Biochemist: The target is an ABC transporter ATP-binding protein from Inconstantimicrobium porci, possibly just one domain of it.

Its sequence is: MEKIIRVNNLIFGGERGLYWRLSAEENMKYFGDLYRIPDEELKQRIPYLIDIVGLSGREKEKVENFSKGMKQRLQIARSLINKPEVLFLDEPTIGLDPVGARELRSIILKLKSIGTTVILTTHYMYEAYELCDRIALINKGEVIDVDTSRNLKIKYIGNGELFGLYNY

The starting 70-residue minibinder is: SPEYSAFASQRGDRVSVGLSRNDGRIASVLVFDRPAEAERFLRALERSPQRDHPAVRVLARALREELARQ

The predicted pose of the binder on its target:
């Protein structure tokens, strides 16, 4: 029996952003209603998703008072409201300070551990190595190699010819 | 001009698909152990509410073209 797959993408700069005058939980309720999720389910799902992205205790604060990293985490929680199997993250840590970026990467790893498939783009080699099981190295528009992050470290960190190519 | 590039390749039963920004040097890669799984993913991309997003379009096109090869 084939499982029905729902793809819901987190695409920054997409059709709809967060409503900044609303709280985190009000944003989640709005999008839950938009996807026609029953109120009984939302009562449990909203706190669950807010907790996963590390926003517990802040759910009644207006989004306009959130840091950029907190807004990013709420964007991820919103994208998960309809239970997607695949999540797109476009440059998810760009513009975050180092602490915020590390927190977001930990959340992404947790989502993967509970069964969410994540496709992401990043300019940061260390981020790709941390978050992605397999990576393609690209130079001048051409795919140079595709392998696990572990194997690419072995191939290219030990080979000085290509080591400097990716110095993020 | 397009913001994203995608690739897909099939080697035996393994199907790989990747997505990157055009100015990027790395792409995350999804690997499917069987073509049927890759086909389910393609259908999900095509039915997605975000199917018109440039990243989704290039990913679906690359995967569709690769799966159509014999």
């Amino acid at each position: 029996m084939e499982k029905i797959i729902r793809v819901n993408n987190l695409i920054f700069g997409g059709e709809r952003g967060l409503y900044w005058r609303l709280s985190a939980e009000e944003n989640m309720k709005y999008f839950g209603d938009l996807y026609r999720i029953p109120d009984e389910e939302l009562k449990q799902r909203i706190p669950y998703l807010i907790d996963i992205v590390g926003l517990s205790g802040r759910e009644k604060e207006k989004v306009e008072n959130f840091s950029k990293g907190m807004k990013q985490r709420l964007q991820i929680a919103r994208s998960l409201i309809n239970k997607p199997e695949v999540l797109f993250l476009d440059e998810p840590t760009i513009g975050l300070d180092p602490v915020g970026a590390r927190e977001l990467r930990s959340i992404i790893l947790k989502l993967k551990s509970i069964g969410t498939t994540v496709i992401l783009t990043t300019h940061y080699m260390y981020e790709a190595y941390e978050l992605c099981d397999r990576i393609a190295l690209i130079n001048k528009g051409e795919v140079i190699d595709v392998d696990t992050s572990r194997n690419l470290k072995i191939k290219y960190i030990g080979n000085g010819e290509l080591f400097g190519l990716y110095n993020y | 001009s397009p913001e994203y590039s995608a690739f897909a390749s099939q080697r035996g039963d393994r199907v790989s698909v990747g997505l990157s920004r055009n100015d990027g040097r790395i792409a995350s890669v999804l690997v499917f152990d069987r073509p049927a799984e890759a086909e389910r993913f393609l259908r999900a991309l095509e039915r997605s509410p975000q199917r018109d997003h440039p990243a989704v379009r290039v990913l679906a096109r690359a995967l569709r073209e690769e799966l159509a090869r014999q």

Where does it sit?

Structural biologist: It lies against the target's strands around F88, I119 and A136, with its third strand pairing with the target backbone at R134 and A136. All structures and outcomes here come from a prediction model, not from measurement.

Biochemist: What does the binder substitution V56I do?

Structural biologist: V56, in the second helix, rests against target F88. The design comes out ahead in the prediction and becomes the parent sequence. Isoleucine keeps that contact, and its extra carbon may fit the ring more snugly. Elsewhere, binder R25 picks up target Y168, while binder D23 loses its hydrogen bond to target H123.

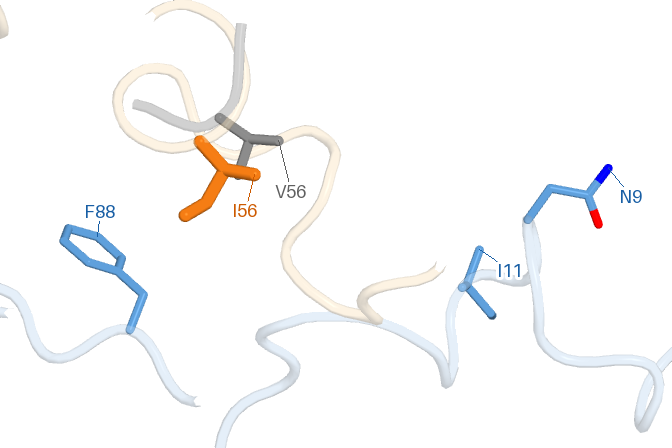
V56I beside target N9, I11 and F88, with the old side chain gray, the new one orange and target residues blue. Throughout, dashed lines are the polar contacts of just the one model drawn; some don't hold up in repeat predictions, and the text doesn't count them.

Biochemist: And L45F, in the first helix?

Structural biologist: L45 only grazes target V86. The prediction puts this design far behind. Phenylalanine reaches target V7, but the binder shifts, and its A44 and R47 lose target E85. The ring probably needs more room than the original pose allows.

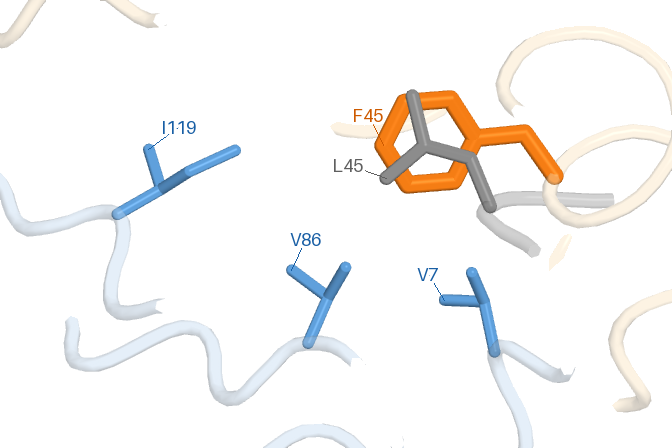
L45F with target V7, V86 and I119.

Biochemist: How about V29W?

Structural biologist: V29, on the third strand, shares backbone hydrogen bonding with target R134 and nestles against R134, I135, A136 and V146. The design falls far behind, with no reliable placement on the target. Tryptophan is likely too bulky to let the strands pair.

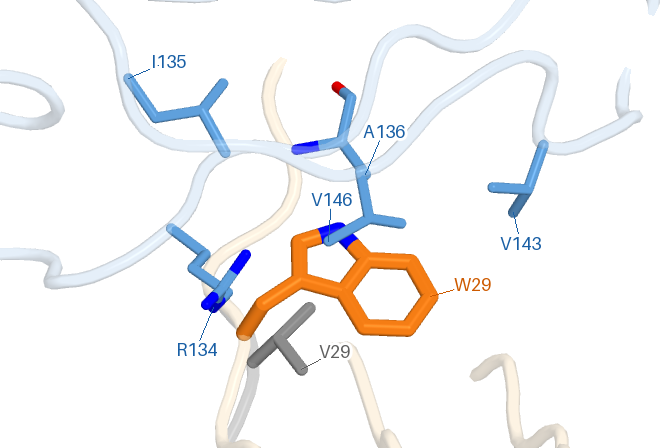
V29W among target R134, I135, A136 and V146.

Biochemist: What happens with I26L?

Structural biologist: I26, on the same strand, contacts target M125, A128 and I135. Leucine comes out behind in the prediction. It keeps M125 and touches H123, but leaves A128 and I135. The two side chains are equal in size, so the position of the branch probably matters.

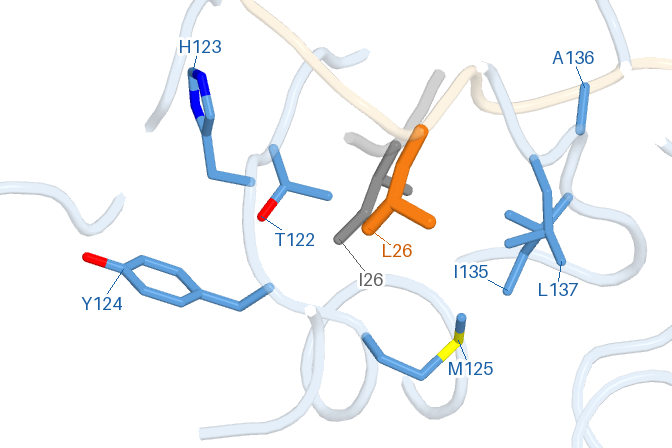
I26L near target H123, M125 and I135.

Biochemist: What about its neighbor, with R25G?

Structural biologist: From a loop, R25 makes backbone hydrogen bonding with target I138, bonds to N139 and leans on Y168. This design lands far behind. Glycine merely brushes target T122 and H123, and the binder moves: its I26 pairs with target T122, while its A27 and V29 lose their backbone partners. Losing the side chain and loosening the backbone may both contribute.

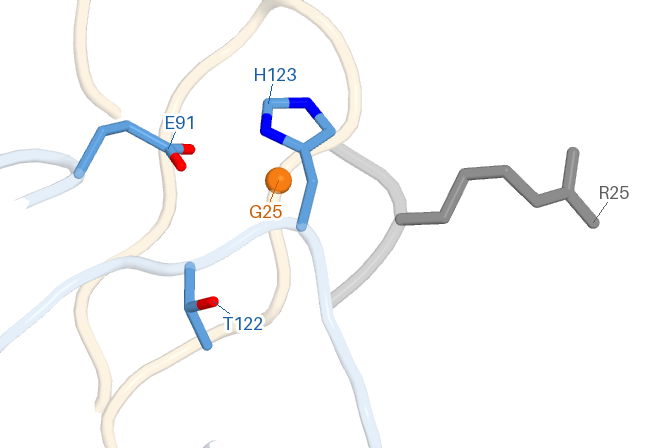
R25G near target E91, T122 and H123, with the old binder laid onto the new pose.

Biochemist: How does S28T+H53N+A55V fare?

Structural biologist: S28, on the third strand, hydrogen-bonds to the backbone of target L120. H53, in a loop, and A55, in the second helix, both touch target F88. Together the substitutions come out far behind, and the model cannot place the binder with confidence. Two parts of the interface change at once, so no single substitution can be blamed.

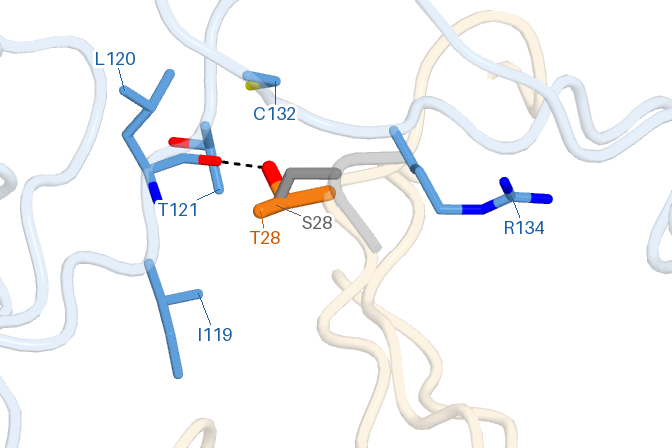
S28T with target I119, L120 and T121.

Biochemist: What does R21M do?

Structural biologist: R21, on the second strand, forms a salt bridge with target D90 and lies against E91 and T121. The prediction leaves methionine far behind, without a dependable pose. It offers length but no charge, which suggests that this acidic patch needs a positive partner.

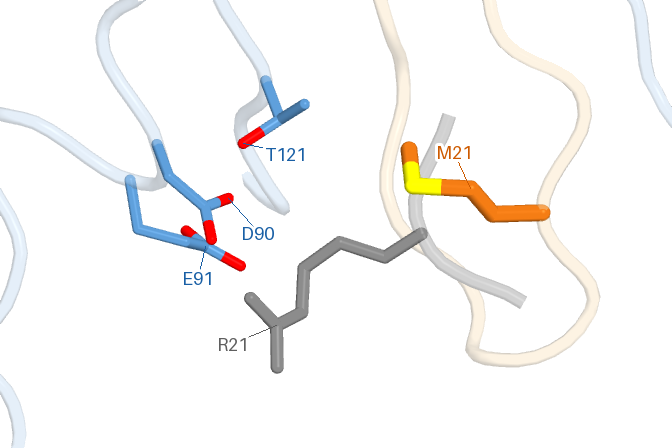
R21M facing target D90, E91 and T121.

Biochemist: And S28A, by itself?

Structural biologist: S28 has that hydrogen bond to the target's L120 backbone. Far behind is where this design ends up, with no trustworthy pose. Alanine removes only the hydroxyl, so the bond is probably important.

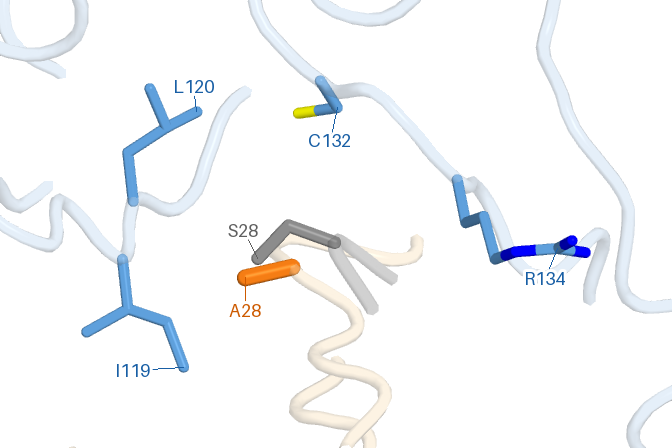
S28A near target I119, L120 and C132, with the variant laid onto the earlier design's pose.

Biochemist: What about Q50K?

Structural biologist: Q50, in the loop between the helices, touches target F88 and hydrogen-bonds to its backbone. Lysine comes out behind. It forms a salt bridge with target E15 instead, and binder R47 loses its own with target E85. The new charge pair apparently does not repay what is lost.

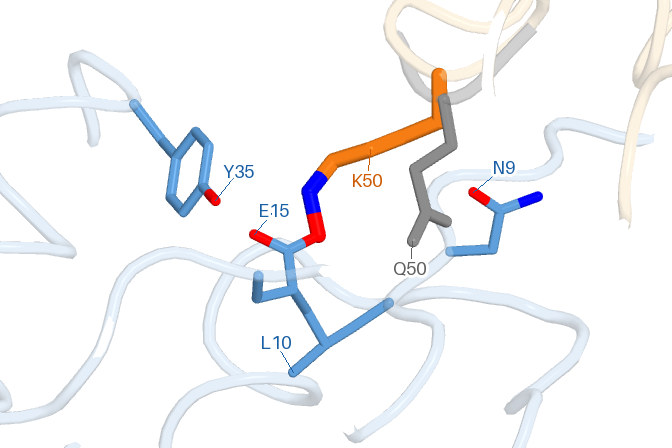
Q50K with target N9, E15 and Y35, the old binder laid onto the new pose.

Biochemist: How does A44M compare?

Structural biologist: A44, in the first helix, sits against target E85. The design trails the parent sequence in the prediction. Methionine still touches E85, but the binder loses R47's salt bridge and Q50's hydrogen bond, despite gains elsewhere. The longer side chain may nudge this region away from the target.

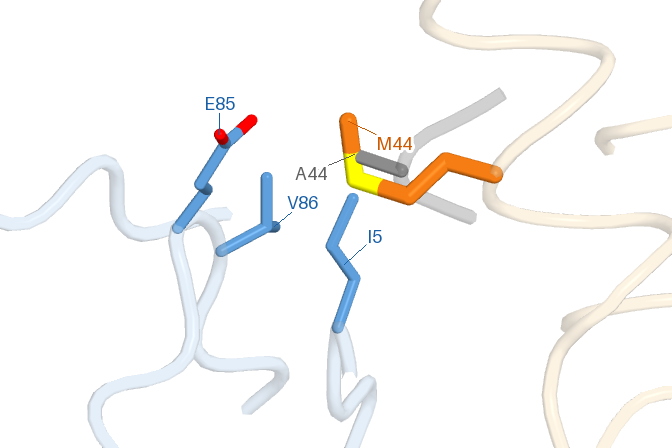
A44M beside target I5, E85 and V86.

Biochemist: What happens with I56P?

Structural biologist: I56 lies against target F88. Proline puts the design far behind. It holds no lasting contact, the binder shifts, and its A44, R47 and Q50 lose contacts with target E85 and F88. Proline lacks both isoleucine's reach and a backbone NH, so it may disturb the helix as well as the packing.

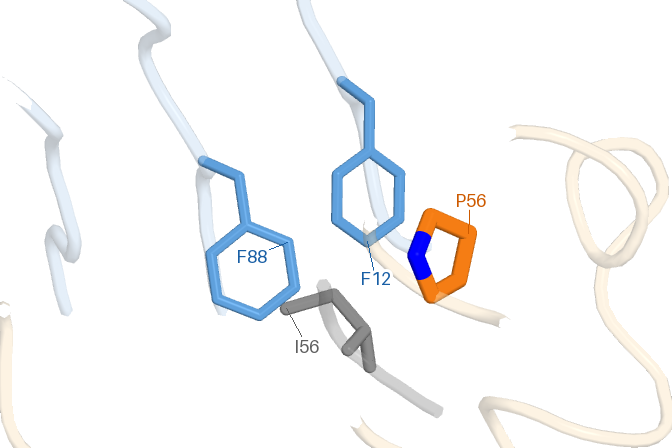
I56P near target F12 and F88.

Biochemist: And V29I?

Structural biologist: V29 is the strand-pairing residue enclosed by target R134, I135, A136 and V146. The design comes out far behind in the prediction, and its placement is uncertain. Isoleucine suits strands and adds just one carbon, so, taken with tryptophan, this points to a space with little room beyond valine.

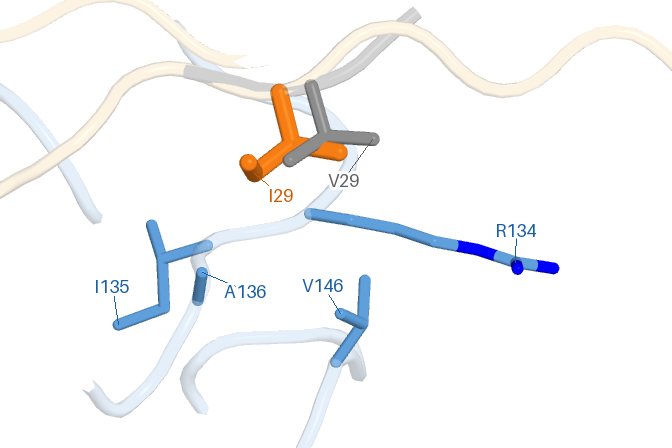
V29I among target R134, I135, A136 and V146.

Biochemist: How about A44E+R47M+R51H?

Structural biologist: A44 touches target E85, R47 forms the salt bridge with it, and R51, in the loop, has no lasting contact. The combination finishes behind the parent sequence. E44 just skims target V7, M47 and H51 hold no contact, and binder Q50 and H53 let go of target F88. Removing a positive charge and adding a negative one near target E85 could explain it, though the effects cannot be separated.

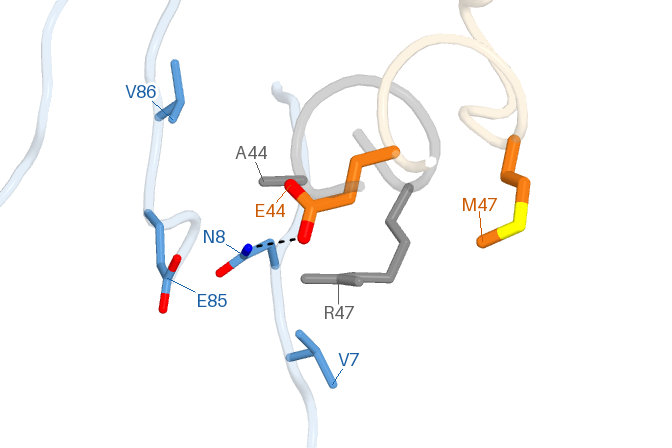
A44E+R47M with target V7, E85 and V86.

Biochemist: What does I26F+A27L+S28V do?

Structural biologist: I26 contacts target M125, A128 and I135, A27 pairs with the backbone of target A136, and S28 bonds to target L120. The prediction places this design far behind and settles on no convincing pose. Added bulk may obstruct strand pairing, though losing the serine hydroxyl could suffice, as S28A suggests.

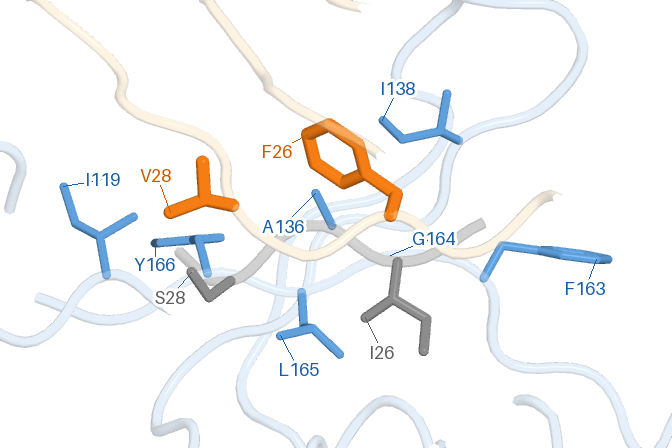
I26F+S28V with target I119, A136, I138 and Y166.

Biochemist: What about P49R?

Structural biologist: P49, in the loop between the helices, lightly touches target Y35 and N82. Arginine comes out far behind. It scarcely reaches Y35, the binder shifts, and its A44 and R47 lose target E85. The local contacts do not explain so large a drop.

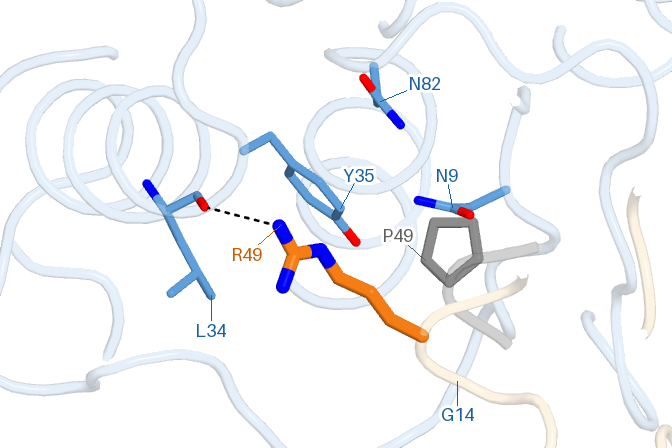
P49R near target L34, Y35 and N82.

Biochemist: How does L30K fare?

Structural biologist: L30, on the third strand, rests on target I119. This design comes out ahead in the prediction and becomes the parent sequence, now carrying V56I+L30K. Lysine hydrogen-bonds to the backbone of target V118, and binder P49 gains target P84. That bond may outweigh the lost hydrophobic contact and the like charge of nearby target K112.

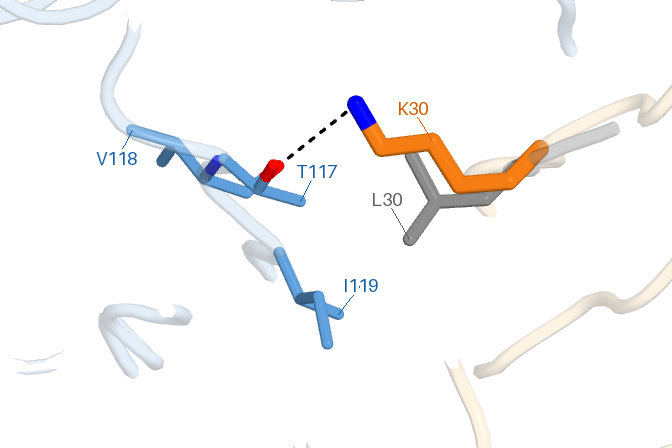
L30K beside target T117, V118 and I119.

Biochemist: And S16E+K30R+P49E?

Structural biologist: S16, on the second strand, has no lasting contact. K30 bonds to target V118 close to K112, and P49 touches target P84. The prediction puts the design ahead, making it the parent sequence. E16 forms a salt bridge with target R134, E49 lies against target Y35, and R30 only brushes target T117 and V118. The salt bridge may offset repulsion between binder R14 and target R134, but no substitution can take sole credit.

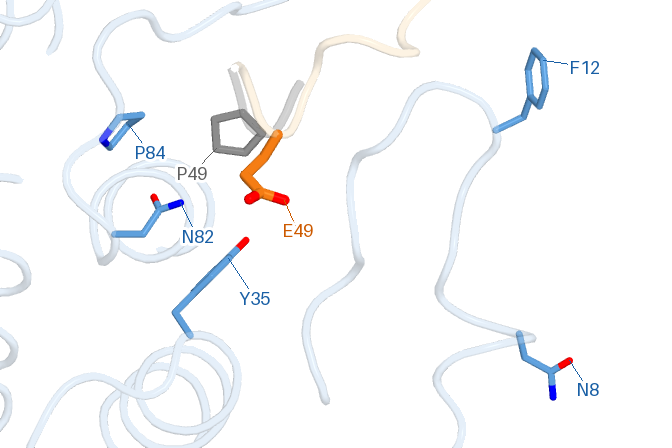
P49E with target Y35, N82 and P84.

Biochemist: Which design is best overall?

Structural biologist: That one, which comes out far ahead of the start, with a confidently predicted interface. Relative to the start, it carries S16E+L30R+P49E+V56I.

Its sequence is: SPEYSAFASQRGDRVEVGLSRNDGRIASVRVFDRPAEAERFLRALERSEQRDHPAIRVLARALREELARQ

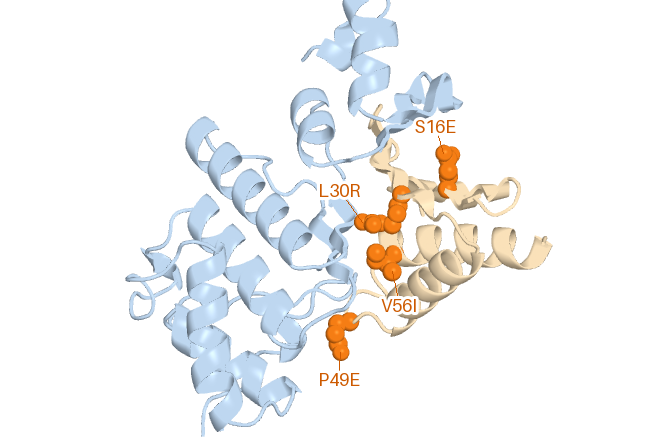
The final complex, with the target pale blue, the binder pale orange and side chains that differ from the start as orange spheres.

Biochemist: So what does this target want from a binder?

Structural biologist: The predictions favor a closely fitted strand, with backbone pairing from binder positions 25, 27 and 29 to target I138, A136 and R134. Along it they favor arginine over glycine at 25, isoleucine at 26, serine at 28 for the target's L120 backbone, and valine at 29. Position 30 accepts a long, positive side chain.

Around target F88, they favor isoleucine at binder position 56 and glutamine at 50, with alanine at 44 and leucine at 45 nearby. Binder R21 should keep its charge opposite target D90. Pairing binder R47 with target E85 and binder E16 with target R134 also looks useful, as may glutamate at 49, though none is tested alone.

The predictions argue against extra bulk at binder positions 29, 44 and 45, removing the hydroxyl at 28, arginine at 49, lysine at 50 and proline at 56. Whether any of these designs really binds remains unknown.